Client: The target is a DUF3850 domain-containing protein from Vibrionaceae: MKNHMLKIEAQFLTAVLAGKKPFEIRKNDRGYEVGDLVMMSDGSRWAKGKIGYITDYAQKPGYVVFSLEDISGGGV

The starting binder is an antibody Fv: VH: EVQLVESGGGLVQPGGSLRLSCAASGFTLGNHAMNWVRQAPGKGLEWVSWILFDGSEIYYADSVKGRFTISRDNAKNSLSLQMNSLRDEDTAVYYCARQEFFGDYVGMDVWGQGTTVTVSS VL: DIQMTQSPSSVSASVGDRVTITCRASQGIYKYLAWYQQKPGKAPKFLIYAASSLYSGVPSRFSGSGSGTDFTLTISSLQPEDFATYYCLQLDFDPYTFGGGTKVEIK

Predicted starting complex, target first:
């Protein structure tokens, strides 16, 4: 199982935790696959989710959009 | 200053138990994933275990799985490693190491000085 | 598990020499590789993240390169304080794995 640790800006993390942004757009320089765990932090808060769907449709070369499922989070 | 200090090492018989502690100062432990890494005498580095910010995700090296338990107490700014069923091959210096983000990459940027565990009859 | 094969296991060199150390991953790890320096009796020190990016405060004589499976650490002009053991660490897959180390010794 592959685990991706990513940095995310606070405003985007707020949207993820609010359920408004259940997806990420990232350069695929690490081999994102369906079923992988993604853990994101802004330095004080974090979210995790499982990749459910990936596509590069209409993206710049090397970029993907993937959905996040079973999102949970926390923070200090 | 950012610092990690391990404690709890010592001499133990095979089959015994020890609990290692790692005290963090100068930063908030709960903002970091944490690692245990060990080094047997005259040998290389071996990753032992990893724990996420809140303890909700934990991974172990196969060599210690089922015998070692990593845990954290973020309110006390501390990390622990409970080691049970110790074997001769667990003899090593044990380091705790802070994981930090460098963009979308990570690294173990701050290490303690280590605590020594000796498993011997 | 990803095996990290580090070579050479040791190298004897003189001050001023160019030293190259390699790591090979048993499968592709993109750029999720770090390098560490360790002196006897001391904890490892972080040198390089993301295969080629220098950690803050690391001298510019250190450089890293590679992606995928083949990685190198180069010391362009060896200094007396650089005699140490060097480790690569893959950070792409659980479990994280270190290379076996390369000891850089005075000739």

Where do they meet?

Consultant: The heavy chain covers target strand residues Met5, Leu6, Leu37, Met39, Trp46 and Lys48, while the light chain meets loops around Lys2 and Arg30. H: and L: mark the binder's heavy and light chains, each numbered sequentially; unprefixed residues are the target's. None of these binders has been made or tested, so structures and outcomes alike are predictions.

Client: How does the variant with methionine in place of H:Tyr59 compare with the start?

Consultant: It is predicted to bind about as well. Tyrosine hydrogen-bonds to Asn3 and rests against it, whereas methionine only grazes it, suggesting that contact is dispensable. The start remains the current lead.

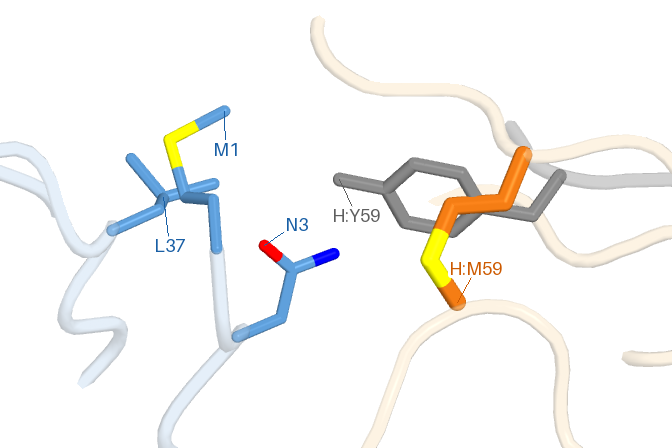
Methionine (orange) in place of H:Tyr59 (gray), with target Met1, Asn3 and Leu37 (blue). These views use one predicted model apiece and draw its polar contacts as dashes; the text counts only contacts that most of the models share.

Client: What is the consequence of phenylalanine in place of H:Leu52?

Consultant: Enhanced predicted binding. Leucine reaches only Met39, while phenylalanine lies against Met5, Met39 and Trp46. The broad ring probably covers this hydrophobic patch more fully, shielding it from water. This variant becomes the current lead.

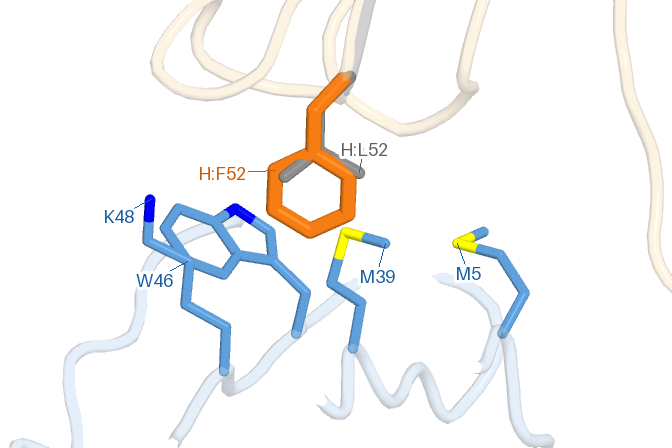
Phenylalanine in place of H:Leu52, with target Met5, Met39 and Trp46.

Client: Does isoleucine in place of H:Phe101 sacrifice binding strength?

Consultant: No, predicted strength improves. Isoleucine keeps the contacts with Met5 and Leu6 and trades Ser41 for Lys7. H:Ala33 now meets Met5, and H:Gly103 forms a backbone-to-backbone hydrogen bond with Lys7. The smaller, branched side chain may let the loop settle closer to the strand. The swap joins the current lead.

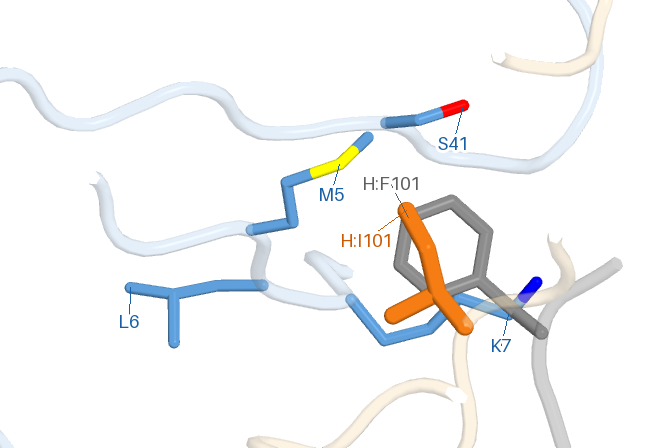
Isoleucine in place of H:Phe101, with target Met5, Leu6, Lys7 and Ser41.

Client: How does the variant with histidine in place of H:Phe52 and leucine in place of H:Val106 bind?

Consultant: Far more weakly than the current lead, by prediction. Both original residues touch Met5, and phenylalanine also covers Met39 and Trp46. The variant cannot be placed reliably, so there are no new contacts to explain the loss. Polar histidine may suit the patch poorly, but either swap could be responsible.

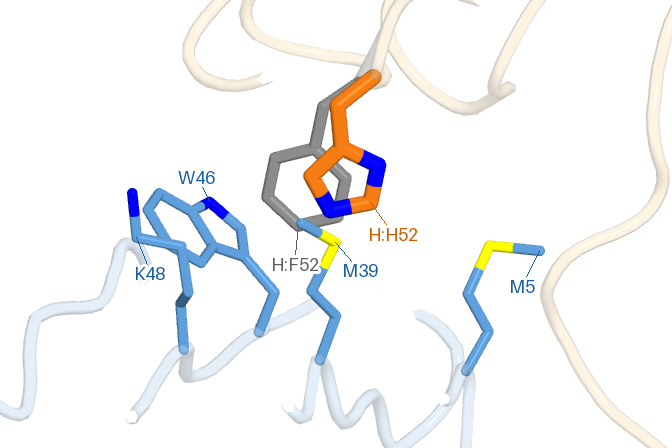
Histidine in place of H:Phe52, with target Met5, Met39 and Trp46.

Client: What follows from glutamate in place of H:Ser56?

Consultant: Greatly reduced predicted binding. Serine hydrogen-bonds to Lys48, but glutamate hardly reaches it despite their opposite charges. The binder shifts, H:Asp54 pairs with Lys48, and H:Asn31 and H:Ala33 lose Gly43 and Met5 respectively. Fit seems to matter more than charge here.

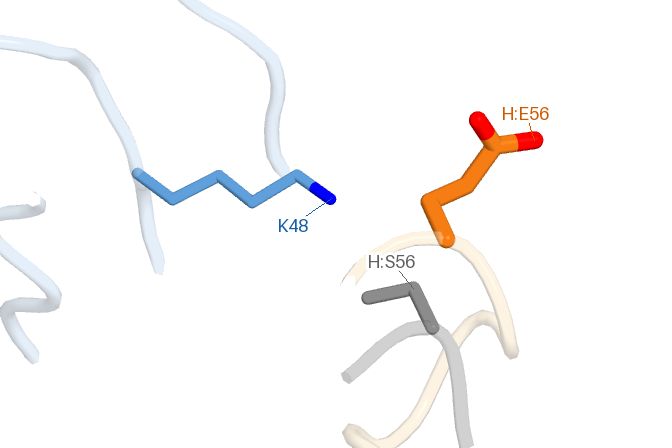
Glutamate in place of H:Ser56, with target Lys48.

Client: Does tryptophan in place of H:Ser56, with glutamine in place of H:Glu57, sacrifice strength?

Consultant: Yes, a great deal of predicted strength. Tryptophan leans on Leu37 and Lys48 without serine's hydrogen bond. Neutral glutamine keeps Leu37 but loses glutamate's salt bridge to Lys48. H:Asp54 picks up a bridge to that lysine, apparently too little compensation, and H:Asn31 leaves Gly43.

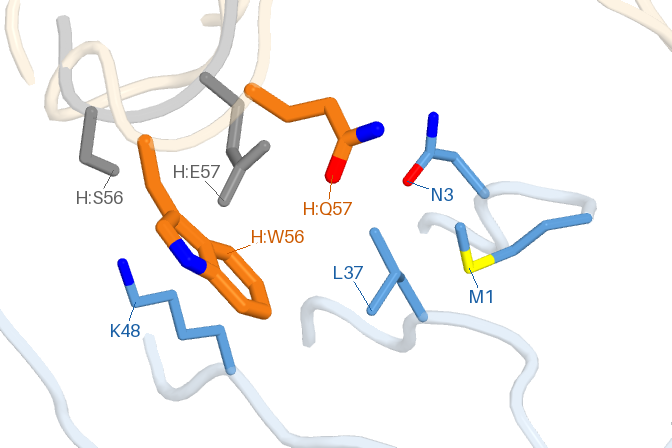
Tryptophan in place of H:Ser56 and glutamine in place of H:Glu57, with target Leu37 and Lys48.

Client: How does the variant with leucine in place of H:Phe53 compare?

Consultant: It is expected to bind far more weakly. The ring spans Met5, Ser41 and Trp46, while leucine retains only Trp46. The binder moves, separating H:Asn31 from Gly43 and H:Ala33 from Met5. Hydrophobicity alone seems insufficient without the ring's reach.

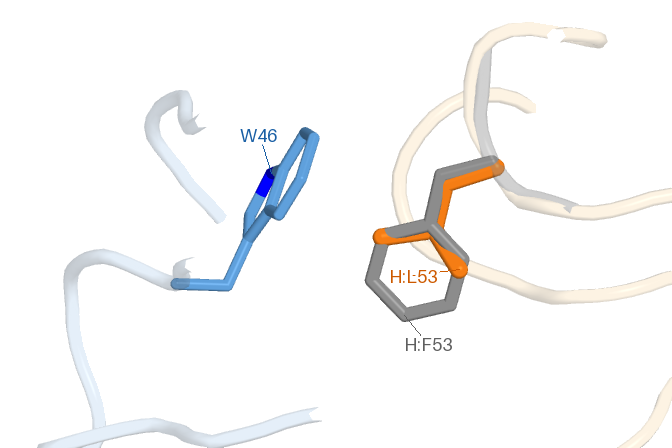
Leucine in place of H:Phe53, with target Trp46 and the old binder overlaid on the new pose.

Client: What is the effect of methionine in place of H:Phe52?

Consultant: Reduced predicted binding. Methionine keeps Met39 and Trp46 and adds Lys48, but misses Met5, while H:Glu57 loses its packing against Lys48. Leucine also misses Met5 from here, which suggests that reaching it is part of phenylalanine's advantage.

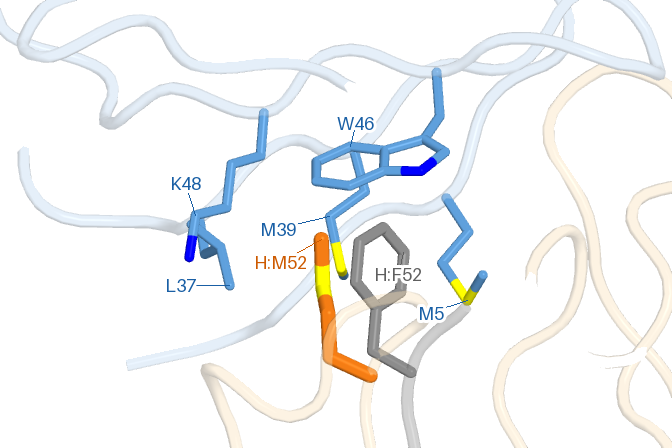
Methionine in place of H:Phe52, with target Met5, Met39, Trp46 and Lys48.

Client: Is strength sacrificed with leucine in place of H:Asn31 and asparagine in place of H:Tyr105?

Consultant: Yes, computed strength falls sharply. Leucine touches Ser44 and Val76 but loses the hydrogen bond to Gly43's backbone. Tyrosine's bond to Asp29 also goes, and its shorter replacement finds no lasting partner. The binder shifts, taking H:Phe53 off Met5 and Ser41. Neither swap can be blamed alone.

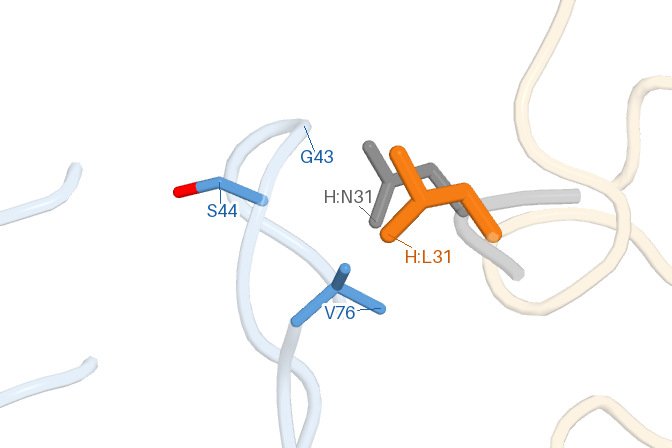
Leucine in place of H:Asn31, with target Gly43, Ser44 and Val76.

Client: How does the variant with arginine in place of H:Asn31 bind?

Consultant: About as the current lead does, by prediction. Arginine gives up Gly43 and rests against Ser44, so asparagine's hydrogen bond looks inessential. Its loss alone probably doesn't explain the earlier declines. The current lead keeps asparagine.

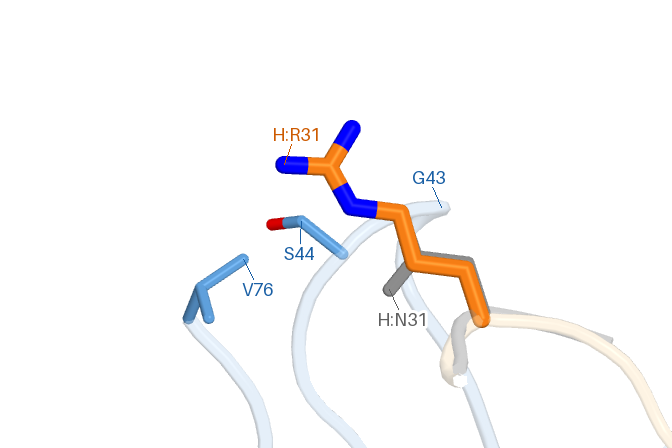
Arginine in place of H:Asn31, with target Gly43, Ser44 and Val76.

Client: What comes of serine in place of H:Asn31 and lysine in place of H:Gly103?

Consultant: Much reduced predicted binding. Serine loses Gly43 and merely brushes Val76. Lysine makes no stable contact, glycine's backbone bond to Lys7 disappears, and the binder shifts. Since H:Asn31 tolerates arginine, replacing glycine is the likelier cause, though this pair cannot establish that.

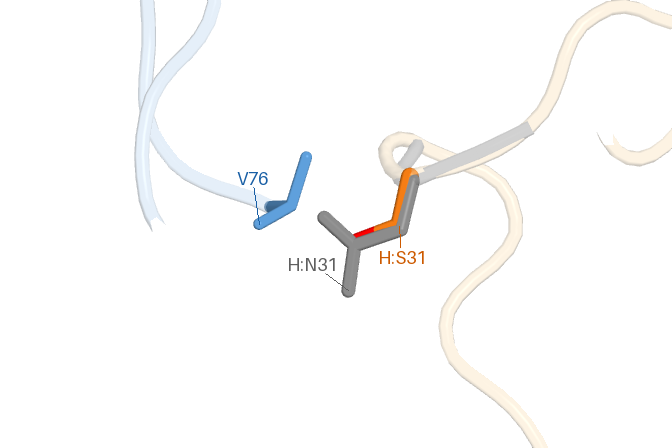
Serine in place of H:Asn31, with target Val76 and the old binder overlaid on the new pose.

Client: Does asparagine in place of H:Ile101, with leucine in place of H:Gly103, sacrifice strength?

Consultant: Yes, the modelled loss is large. Isoleucine's contacts with Met5, Leu6 and Lys7 dwindle to a faint touch on Met5. Leucine finds no steady partner, the backbone bond to Lys7 goes, and H:Asp104 loses its salt bridge to Arg26. Added polarity at one position and bulk at the other may both unsettle the loop.

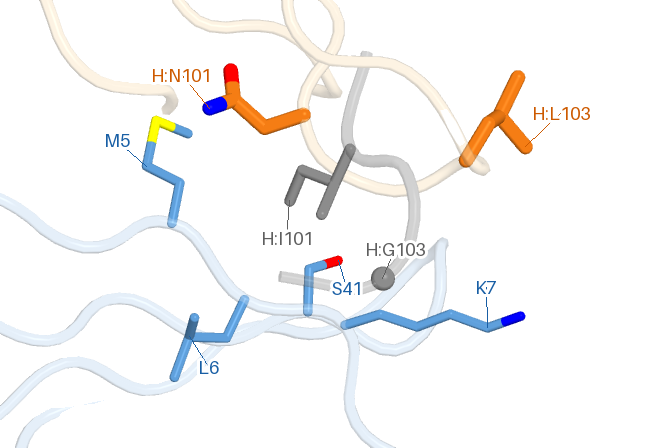
Asparagine in place of H:Ile101 and leucine in place of H:Gly103, with target Met5, Leu6 and Lys7.

Client: How does the variant with glutamine in place of L:Tyr32 and phenylalanine in place of L:Asp94 compare?

Consultant: It is predicted to bind more tightly. Glutamine only skims Arg30, giving up tyrosine's hydrogen bond and packing. Where aspartate has no stable contact, however, phenylalanine lies against Met1 and Asn3 and bonds backbone to backbone with Met1. The backbones of L:Leu91 and L:Asp92 gain bonds to Asn3, as H:Tyr59 trades Asn3 for Met1. This hold on the target's N-terminus plausibly outweighs the loss, though neither swap is isolated. Both enter the current lead.

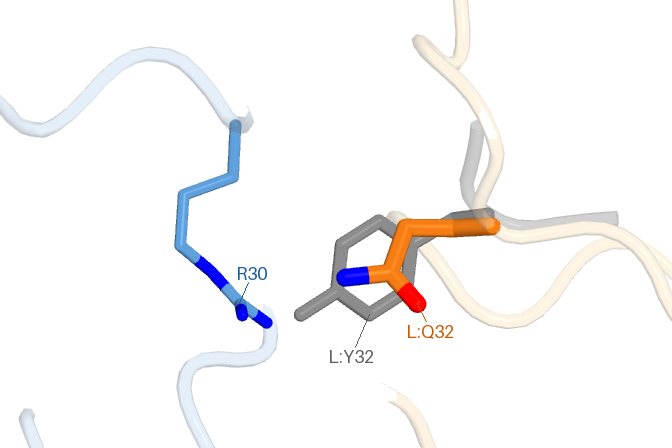
Glutamine in place of L:Tyr32, with target Arg30.

Client: What is the consequence of arginine in place of H:Phe53 and tryptophan in place of L:Phe93?

Consultant: Sharply reduced predicted binding. Arginine keeps Trp46 and hydrogen-bonds to Ser41 and Ser44's backbone, but neither it nor H:Phe52 now covers Met5. Tryptophan preserves the contacts with Met1 and Lys2, though L:Leu91 loses its bond to Asn3. Charge beside the hydrophobic patch is the likelier problem.

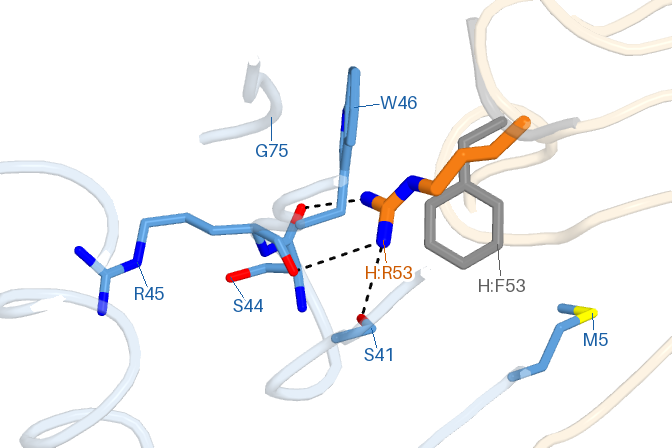
Arginine in place of H:Phe53, with target Met5, Ser41, Ser44 and Trp46.

Client: Does arginine in place of H:Asp54 sacrifice strength?

Consultant: Yes, predicted strength drops steeply. Both side chains rest on Trp46, and although H:Phe52 loses Met5, the contacts hardly explain so large a fall. A positive charge near Lys48 may be unfavorable.

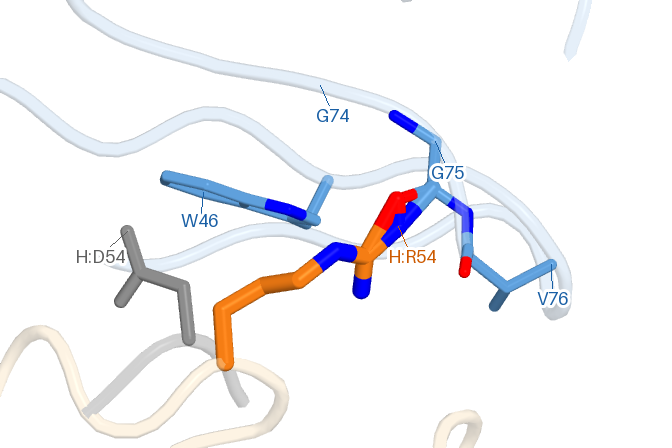
Arginine in place of H:Asp54, with target Trp46, Gly74, Gly75 and Val76.

Client: How does the variant with leucine in place of H:Phe52 and arginine in place of H:Glu57 bind?

Consultant: More weakly than the current lead, as modelled. Leucine keeps Met39 but loses Met5 and Trp46, consistent with its earlier showing. Arginine still touches Leu37 but cannot form glutamate's salt bridge to Lys48. H:Asp54 takes over that pairing, perhaps cushioning the loss.

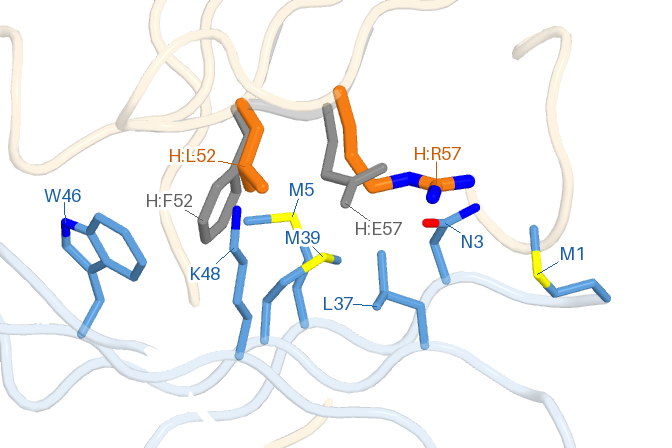
Leucine in place of H:Phe52 and arginine in place of H:Glu57, with target Met5, Leu37, Met39, Trp46 and Lys48.

Client: What follows from leucine in place of H:Ile101 and phenylalanine in place of L:Tyr30?

Consultant: Reduced predicted binding. Leucine holds Met5 and Leu6 but loses Lys7; phenylalanine holds Asp29 and Arg30 but loses Gly31. H:Asp104 gains a bond to Lys7's backbone, while H:Ala33 and H:Asn31 leave Met5 and Gly43. Either the altered branching or the missing hydroxyl could matter.

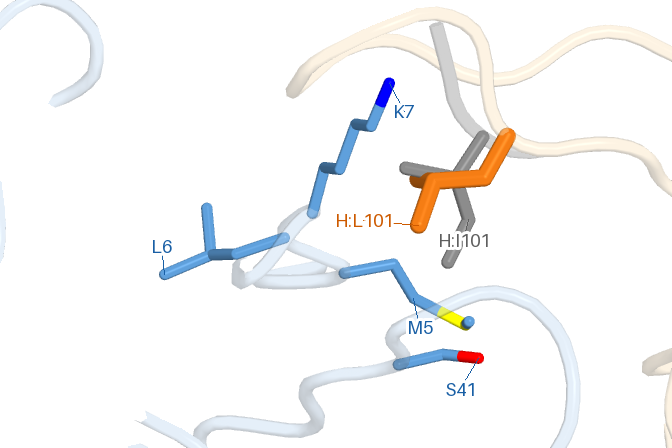
Leucine in place of H:Ile101, with target Met5, Leu6 and Lys7.

Client: Which design is best overall?

Consultant: The current lead, predicted to bind far better than the start: VH: EVQLVESGGGLVQPGGSLRLSCAASGFTLGNHAMNWVRQAPGKGLEWVSWIFFDGSEIYYADSVKGRFTISRDNAKNSLSLQMNSLRDEDTAVYYCARQEIFGDYVGMDVWGQGTTVTVSS VL: DIQMTQSPSSVSASVGDRVTITCRASQGIYKQLAWYQQKPGKAPKFLIYAASSLYSGVPSRFSGSGSGTDFTLTISSLQPEDFATYYCLQLDFFPYTFGGGTKVEIK

It carries phenylalanine in place of H:Leu52, isoleucine in place of H:Phe101, glutamine in place of L:Tyr32 and phenylalanine in place of L:Asp94. Its interface is modelled with confidence.

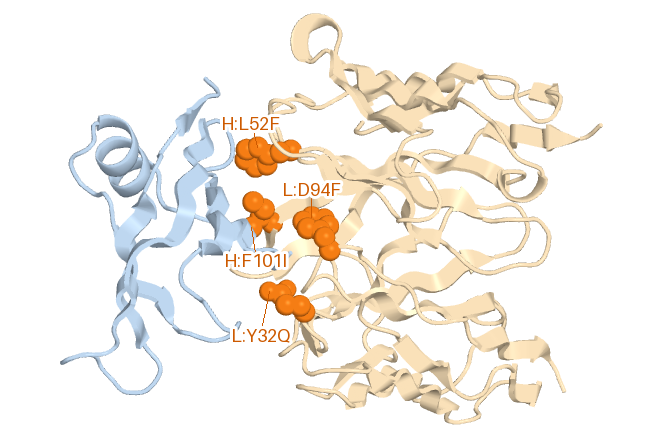
The final complex, with the target pale blue, the binder pale orange and side chains that differ from the start as orange spheres.

Client: What does this target want from a binder?

Consultant: The predictions favor aromatic rings at H:Phe52 and H:Phe53, which together cover Met5, Met39 and Trp46. Along the strand from Met5 to Lys7, they favor compact, hydrophobic H:Ile101, with H:Gly103 bonding through its backbone and acidic H:Asp104 pairing with Arg26. Around Lys48, they prefer small, polar H:Ser56 and acidic H:Asp54 and H:Glu57. At the N-terminus they favor aromatic L:Phe94, seen only alongside L:Gln32.

H:Asn31 and H:Tyr59 each tolerate a swap that removes a hydrogen bond. The changes to avoid, on these predictions, are smaller or polar replacements for the two central rings, bulk at H:Ser56 or H:Gly103, and positive charge near Lys48, though some of that evidence comes from paired swaps.